The target is the lysozyme inhibitor LprI N-terminal domain-containing protein from Vibrio.

Target sequence: MRLLALTLLVWTLSTPLTFAQPSFDCTLASQVAEKVICGSKELSQLDQKITQRYLDTLESAQDDITSLRQTQRQWLMERNKCEYGFDCILQQSLQRLRELNSSYSEPFSWGGVLRQSPSLDAARVGSTYERQPITVLAQQSEYWNGYPWFKVVANGLQAYQWGGIICDPSMPDKTYCEE

Starting minibinder: MEDEEFKAAIERARTPEEAFAVLQGYPPDREIYPRAVRLVLRRLRGNPAAYQEFLRLVEESGNETLKKLLKLL

Predicted complex (target, then binder):
């Protein structure tokens, strides 16, 4: 009777984590801005994006790695000055993505419904206009008609919009950018 | 019909019946299709009678992807 309970616990530890995590250990977060990031799936996903782009840039760098490391440290200091400011951290994060990816263009919506959750049946919370600039926070696991849903910031709201009416040039296979 | 011809046909359509016929005759799973539906709806928004006729045609059509797109757009 002592051997049957131990094998099941190992498999439960492998359950997928659907919660986006930042690139740092949240139990070690000491900065106020880091704690704000840890409390937000959206900022955590942006932090992961920035870190992955930074590491990709380091890996492909031919020469000036020192300058790249210095600008990353400088950016972290400026982000931390935001303290509790969600919008401040968001804008610093978007600015850093633009700096790390010279081809980065701001995402926009082709126009349509904004919803409370990533579903056709979710309550409508607003709408976007043709070519309205938006912030893409996180791809969702929900797909419809070949495109995922996305969590976005639009009209001062966090909401969900279907990817078939979004252009995010950093994700051309998950959104629609053809004119 | 190719995507460029479809886009041109949507731009030429002047009535809700013409716009619906073009949409109904094109595969609704093509990547350009949601944008074409958006353009039709934008054209019709200033004319409630034409908008309601378009909705009626879509409802009667059995085109489930187009019906769902109307919930997104």
């Amino acid at each position: 009777m002592r051997l049957l309970a131990l094998t099941l616990l190992v498999w439960t530890l492998s359950t997928p984590l659907t919660f986006a995590q930042p690139s740092f250990d949240c139990t070690l977060a000491s900065q106020v801005a880091e704690k704000v990031i840890c409390g937000s799936k959206e900022l955590s996903q942006l932090d992961q994006k920035i870190t992955q782009r930074y590491l990709d840039t380091l890996e492909s760098a031919q020469d000036d790695i020192t300058s790249l490391r210095q600008t990353q440290r400088q950016w972290l200091m400026e982000r931390n000055k935001c303290e509790y400011g969600f919008d401040c951290i968001l804008q610093q994060s978007l600015q850093r993505l633009r700096e790390l990816n010279s081809s980065y263009s701001e995402p926009f919506s082709w126009g349509g419904v904004l919803r409370q959750s990533p579903s056709l049946d979710a309550a409508r919370v607003g709408s976007t206009y043709e070519r309205q600039p938006i912030t893409v926070l996180a791809q969702q696991s929900e797909y419809w008609n070949g495109y995922p849903w996305f969590k976005v910031v639009a009209n001062g709201l966090q909401a969900y919009q279907w990817g078939g009416i979004i252009c995010d040039p950093s994700m051309p296979d998950k959104t629609y950018c053809e004119e | 019909m190719e995507d460029e011809e479809f886009k041109a046909a949507i731009e030429r359509a002047r009535t809700p019946e013409e716009a619906f016929a073009v949409l109904q005759g094109y595969p609704p799973d093509r990547e350009i299709y949601p944008r074409a539906v958006r353009l039709v709806l934008r054209r019709l928004r200033g004319n409630p009678a034409a908008y309601q006729e378009f909705l009626r045609l879509v409802e009667e059509s059995g085109n489930e992807t187009l019906k769902k797109l109307l919930k997104l757009l």

All structures and outcomes here are computed predictions, not experimental measurements.

## Variant 1

The binder edits are D29->L/P34->V/R42->L/K68->R. In the starting design, D29 grazes target N145, P34 rests on target W162, R42 forms a salt bridge with target E130, and K68 lies against target L120 and W144.

Predicted affinity decreases, so the start remains the working design. L29 settles against target N145, and V34 and R68 keep their partners. The salt bridge disappears, as does a hydrogen bond from binder R38 to the target W110 backbone, and these polar losses may outweigh the added packing.

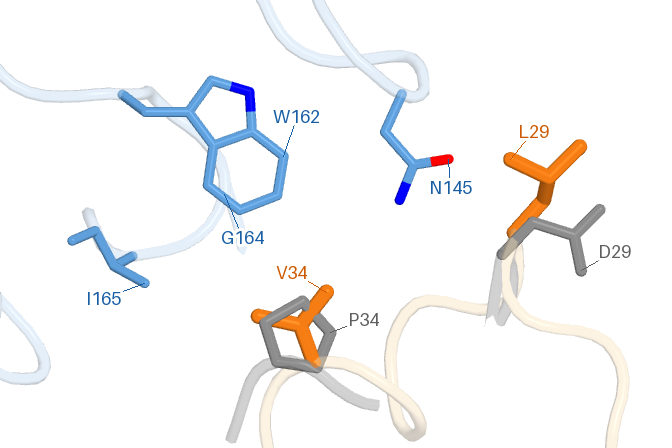
P34->V and D29->L near target N145 and W162, with old side chains gray, new ones orange and target residues blue. The close-ups each come from a single predicted structure, whose polar contacts are dashed; the text goes by what most predictions agree on, which may be fewer bonds.

## Variant 2

K7->S/K68->L/L72->G changes K68 and two residues that hydrogen-bond to the target backbone, K7 at E179 and L72 at V113. L72 also nestles among target L120, W144, W149 and W162.

Computed binding goes down sharply, and the binder cannot be placed reliably. Glycine removes the side chain from that hydrophobic cluster and tends to weaken helices, making it a likely but unisolated cause.

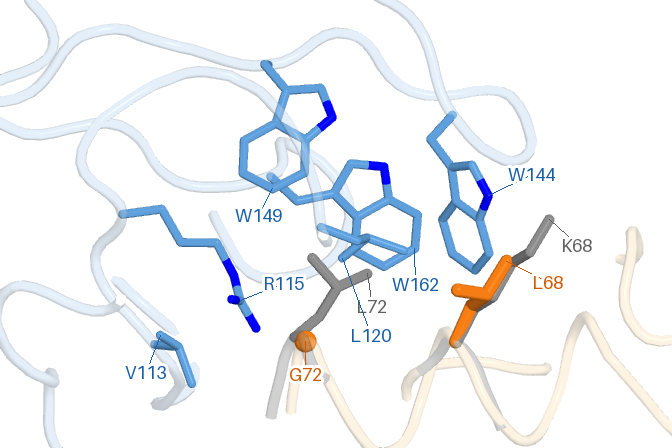
L72->G and K68->L with target L120, W144, W149 and W162.

## Variant 3

Next comes R35->V/R38->I/L73->T. R35 lies on target W110 and pairs with target E130 and E179. R38 bonds to the target W110 backbone, while L73 contacts target I165.

The predicted loss is large, with no dependable binding geometry. Removing both arginines may cost polar contacts, and their beta-branched replacements suit a helix poorly.

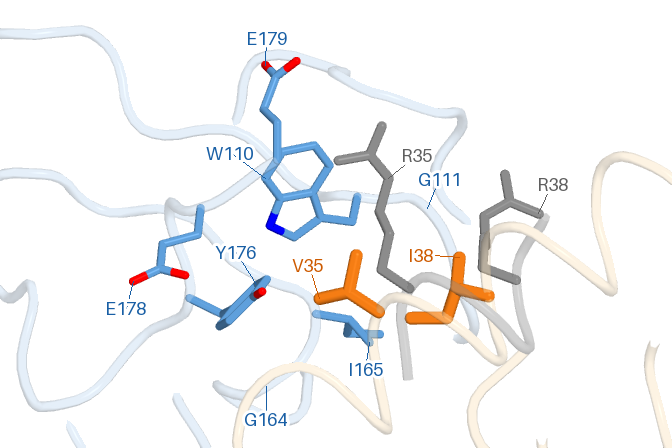
R35->V and R38->I beside target W110, G111 and E179.

## Variant 4

R35->N/R38->Q/K68->I/K71->Y replaces the same arginines near target W110, along with K68 on target L120 and W144, and K71, whose backbone bonds to target R115.

This variant ranks far lower, and its placement is uncertain. Four positive charges vanish together, possibly weakening attraction to the target's glutamates.

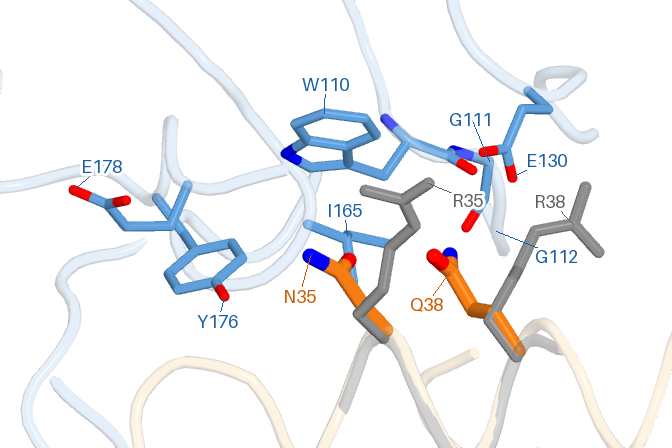
R35->N and R38->Q, overlaid on the earlier pose, near target W110, G111 and E130.

## Variant 5

R35->E/R38->V/L73->N again alters the arginines at target W110 and the terminal leucine on target I165.

The edits are expected to reduce affinity greatly. No trustworthy complex emerges, but E35 might be repelled by target E130 and E179, the arginine's former partners.

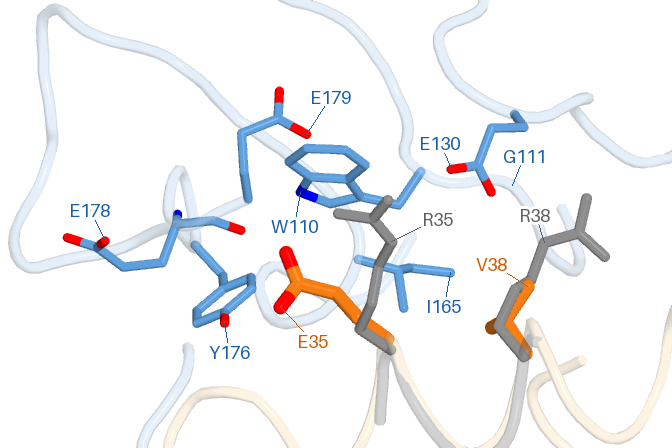
R35->E and R38->V, overlaid on the earlier pose, with target W110, E130 and E179.

## Variant 6

In D29->N/E31->W/K68->P/L73->D, the old D29 skims target N145 and E31 leans on target Y176. K68 and L73 meet the target's hydrophobic L120, W144 and I165.

Predicted affinity decreases steeply, leaving the contacts unresolved. Proline probably disrupts the last helix, and aspartate is a poor chemical match for target I165.

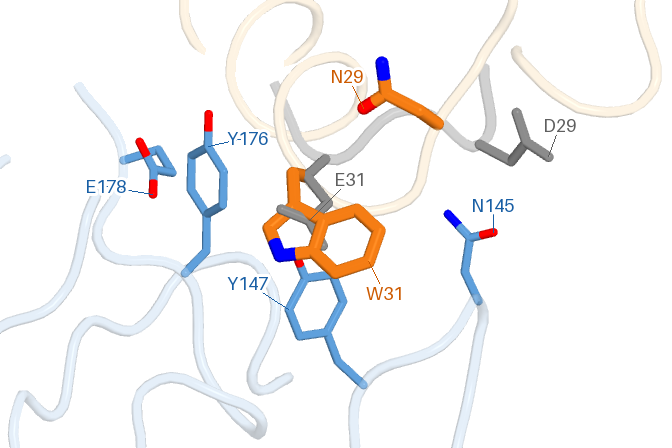
E31->W and D29->N near target N145, Y147 and Y176.

## Variant 7

R38->Q/R42->W/L69->M changes the hydrogen-bond donor to target W110, a salt-bridge partner of target E130, and a leucine on target W144 and W162.

Predicted affinity increases, and this becomes the working design. Q38 bonds to the backbone of both target W110 and G111, W42 finds no stable partner, and M69 keeps only target W144. Binder R35 loses its bridge to target E179, and L73 loosens from target I165. Glutamine's amide, both donor and acceptor, may suit the exposed backbone, though no edit can take sole credit.

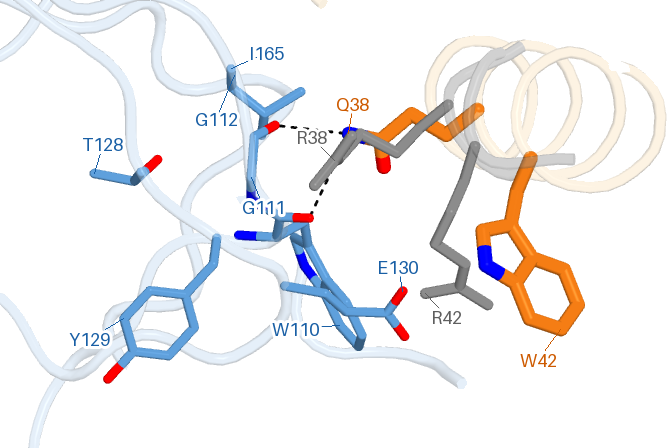
R38->Q and R42->W with target W110, G111 and E130.

## Variant 8

The edits are K7->R/Q24->L/T65->E/M69->L. K7 now only brushes target E179, Q24 has no lasting target contact, and T65 and M69 rest on target W144.

The result is a large predicted loss. R7 bonds to the target E179 backbone and L69 regains target W162, while E65 nearly leaves target W144. A carboxylate may be unwelcome beside that ring, but the contacts do not explain so large a drop.

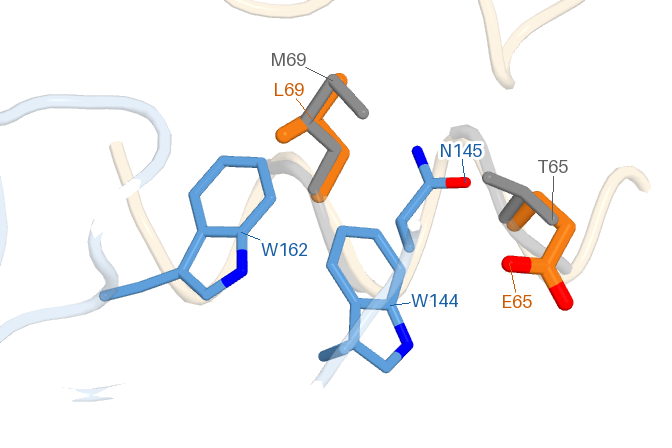
M69->L and T65->E beside target W144, N145 and W162.

## Variant 9

E31->F/P34->L/K68->V/M69->W alters residues facing target aromatics. E31 touches target Y176 and bonds through its backbone to target Y147, P34 sits on target W162, and K68 and M69 share target W144.

Computed binding goes down markedly. F31 spreads across target Y147, W162, G164 and Y176, and W69 reaches W162, but L34 leaves that ring. Binder P28 loses its bond to target N145, and R35 its contact with target Y176. The added bulk may displace neighbors that already fit.

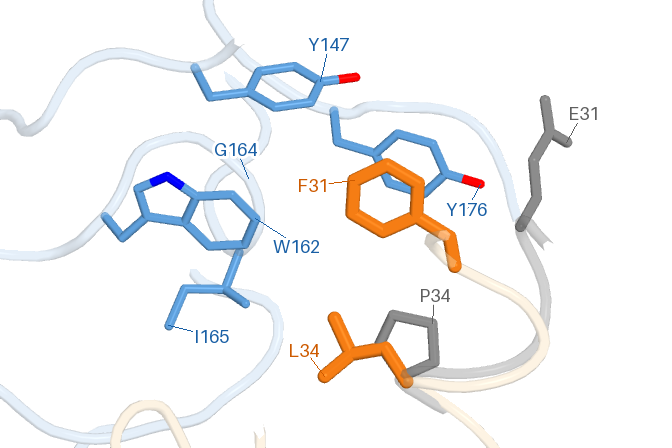
E31->F and P34->L near target Y147, W162 and Y176, with the old binder overlaid on the new pose.

## Variant 10

K7->I/E31->P/R35->M replaces K7 near target E179, E31 at target Y147 and Y176, and R35, which spans target W110, Y176 and E130.

The variant ranks much lower. P31 loses the bond to target Y147, M35 keeps only target W110, and I7 has no regular partner, although binder W42 now meets target E130. The lost hydrogen bond and reduced reach at position 35 may both contribute.

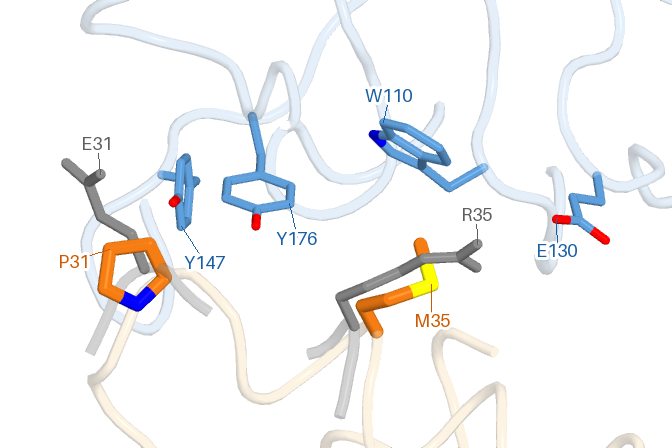
R35->M and E31->P with target W110, E130, Y147 and Y176.

## Variant 11

I32->Y/R35->P edits the third helix, where I32 lightly touches target Y176 and R35 contacts target W110, Y176 and E130.

A steep predicted loss follows, without a credible docked arrangement. Proline plausibly distorts the helix while also removing arginine's contacts.

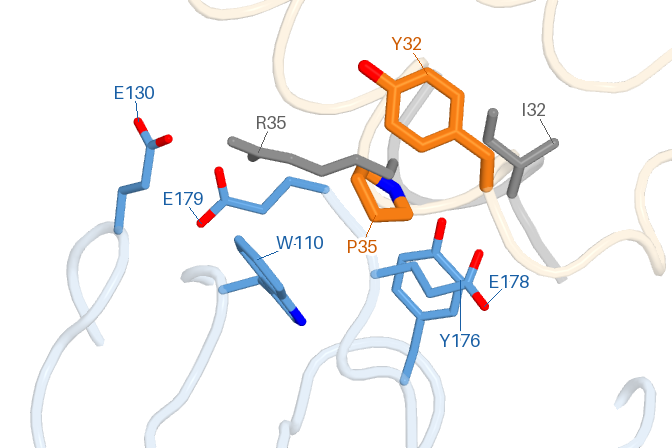
R35->P and I32->Y near target W110, E130 and Y176.

## Variant 12

E31->M/I32->F/L73->M changes two neighbors of target Y176, plus a leucine in glancing contact with target G112, V113 and I165.

Predicted affinity is essentially unchanged, so the edits are not kept. M31 retains the backbone bond to target Y147 and adds packing there, F32 meets target Y176, and M73 meets target I165. Extra contact evidently need not raise the ranking.

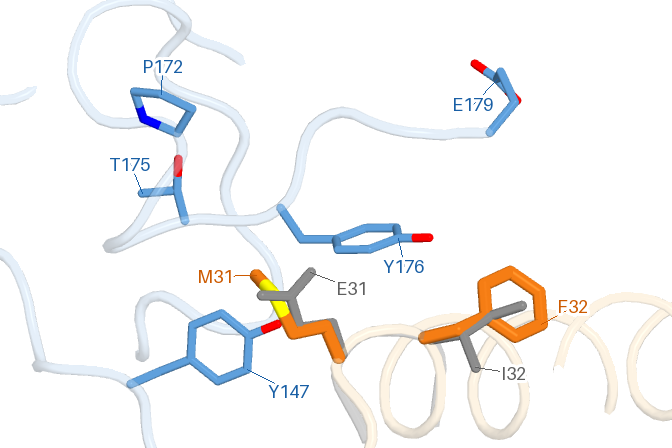
E31->M and I32->F beside target Y147 and Y176.

## Variant 13

With I32->M/K68->Y/K71->Y, the residues replaced are I32 near target Y176, K68 on target L120 and W144, and K71, backbone-bonded to target R115.

Computed binding goes far down, and the binder's position becomes unclear. Two rigid rings may fit poorly where flexible lysines lay.

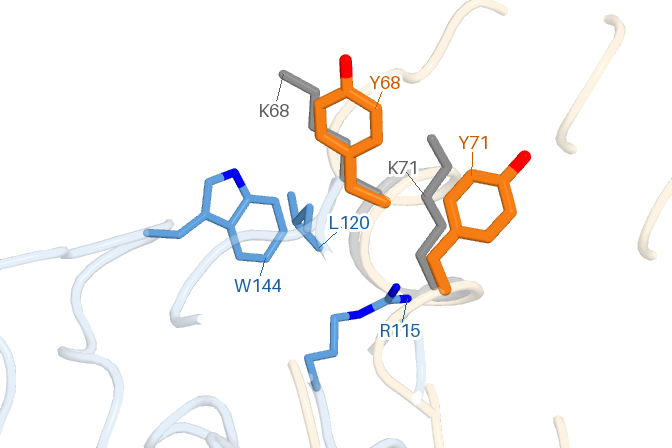
K71->Y and K68->Y, overlaid on the earlier pose, with target R115, L120 and W144.

## Variant 14

K71->Q/L73->R alters the binder's tail, where K71 bonds to target R115 and L73 grazes target G112, V113 and I165.

This pair is expected to reduce affinity severely and yields no reliable pose. The bond at position 71 uses the backbone, so suspicion falls more on R73, which would bring charge to a largely nonpolar spot.

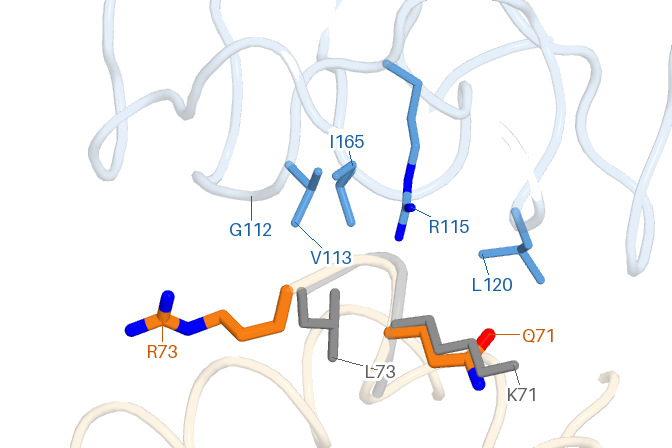
K71->Q and L73->R near target V113, R115 and I165.

## Variant 15

L39->K/L73->M replaces one leucine with no consistent target contact and another lying loosely by target I165.

The variant ranks higher and becomes the working design. M73 fits against target I165, and K39 just reaches target E179. Methionine's length and lysine's complementary charge may both help. M73 brought no net gain in variant 12, so its accompanying edits appear to matter.

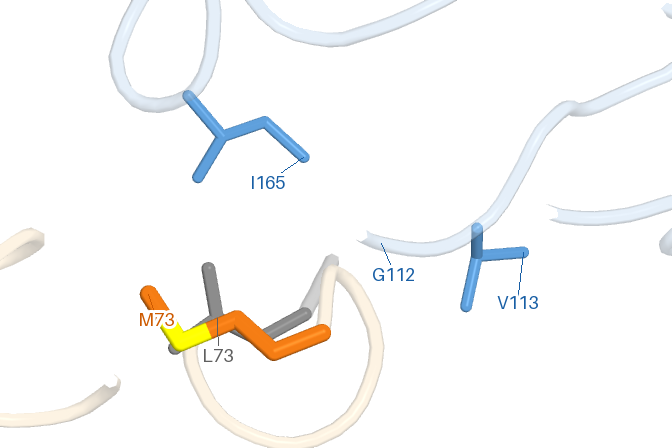
L73->M with target G112, V113 and I165, the old binder overlaid on the new pose.

## Variant 16

R35->F/M73->V changes M73 on target I165 and R35, which now lies against target W110 and Y176 and bridges to target E130 and E179.

Predicted affinity decreases greatly. F35 keeps both aromatic partners without the salt bridges, V73 makes only faint contacts, and binder E31 loses its bond to target Y147. Valine may be too short, but the two edits' effects cannot be separated here.

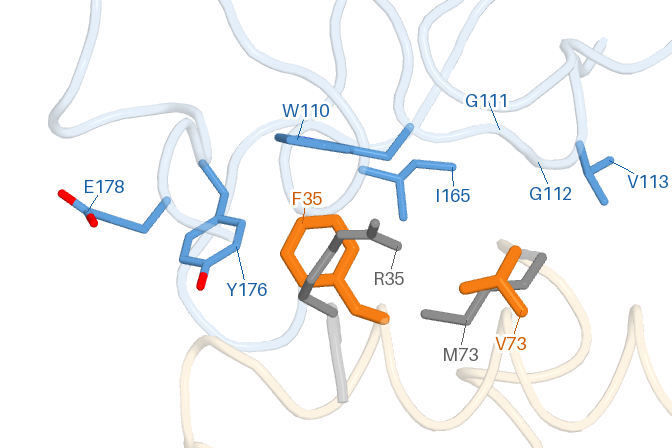
R35->F and M73->V near target W110, I165 and Y176.

## Variant 17

R35->F/V40->I/M73->V replaces the same partners of target W110 and I165, along with V40, which has no persistent target contact.

Again the predicted loss is large. F35 contacts only target W110, I40 stays off the interface, and V73 remains loose. Binder K7 and Q38 gain bonds to the target backbone, but E31 again loses its bond to target Y147. The shared pair of edits is the likely cause.

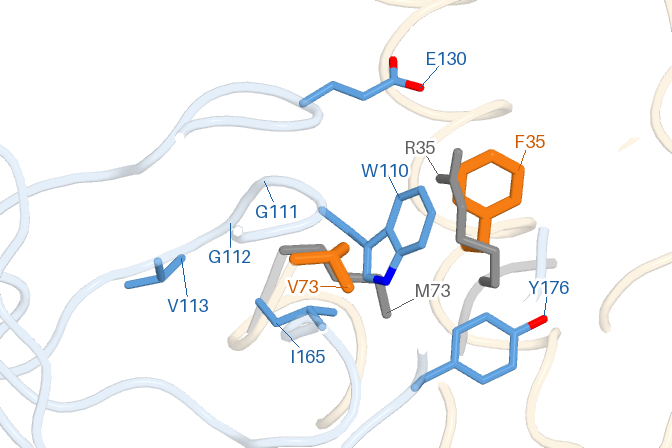
R35->F and M73->V with target W110, E130, I165 and Y176.

## Variant 18

The edits are K7->H/D29->T/R35->F/K71->E. K7 has no stable partner, D29 skims target N145, R35 engages target W110, Y176, E130 and E179, and K71 bonds to target R115.

Computed binding goes up, and all four edits are kept. F35 lies against target W110, Y176 and E179, while H7 and T29 make only marginal contacts. E71 preserves the backbone bond, and its charge may complement target R115. Binder W42 now reaches target W110, and binder R45 bridges to target E130, perhaps standing in for R35. Phenylalanine is thus tolerated in this setting, with M73 retained, though its own contribution is unknown.

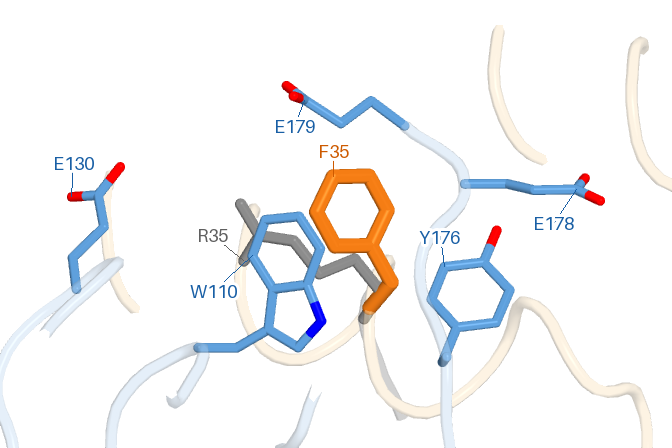
R35->F beside target W110, E130, Y176 and E179.

## What the predictions favor

Variant 18 is the best design overall, with predicted affinity far above the start. It carries K7->H/D29->T/R35->F/R38->Q/L39->K/R42->W/L69->M/K71->E/L73->M.

Final sequence: MEDEEFHAAIERARTPEEAFAVLQGYPPTREIYPFAVQKVLWRLRGNPAAYQEFLRLVEESGNETLKKMLELM

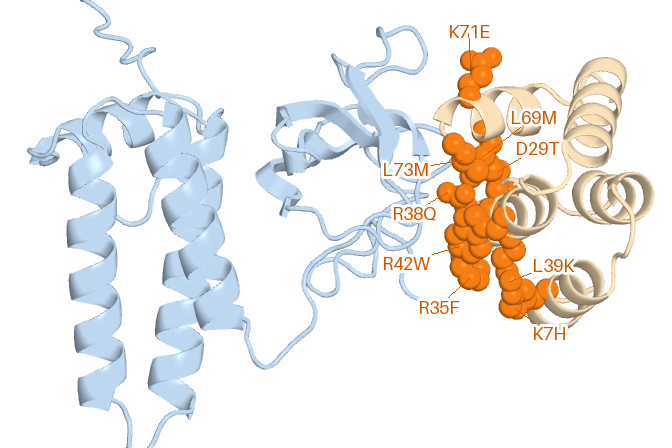
The final complex, with the target pale blue, the binder pale orange and side chains that differ from the start as orange spheres.

The predictions favor hydrophobic packing from the binder's last helix. L72 sits among target L120, W144, W149 and W162, flanked by T65, the long chain of K68, and M69. A long nonpolar residue at position 73 reaches target I165.

In the third helix, they favor compact P34 on target W162, an amide at 38 for the target backbone, and a large side chain at 35 spanning target W110 and Y176. Arginine serves there, as does phenylalanine in the final combination, alongside W42. Every working design supplies an arginine for target E130. The final one also holds backbone hydrogen bonds from binder positions 28, 31, 71 and 72 to target N145, Y147, R115 and V113, respectively.

Because edits came in groups, the warnings are inferences. The predictions disfavor new prolines or glycine in the contact helices, short or charged residues at 73, glutamate at 35 or 65, and several bulky additions around target W144 and W162.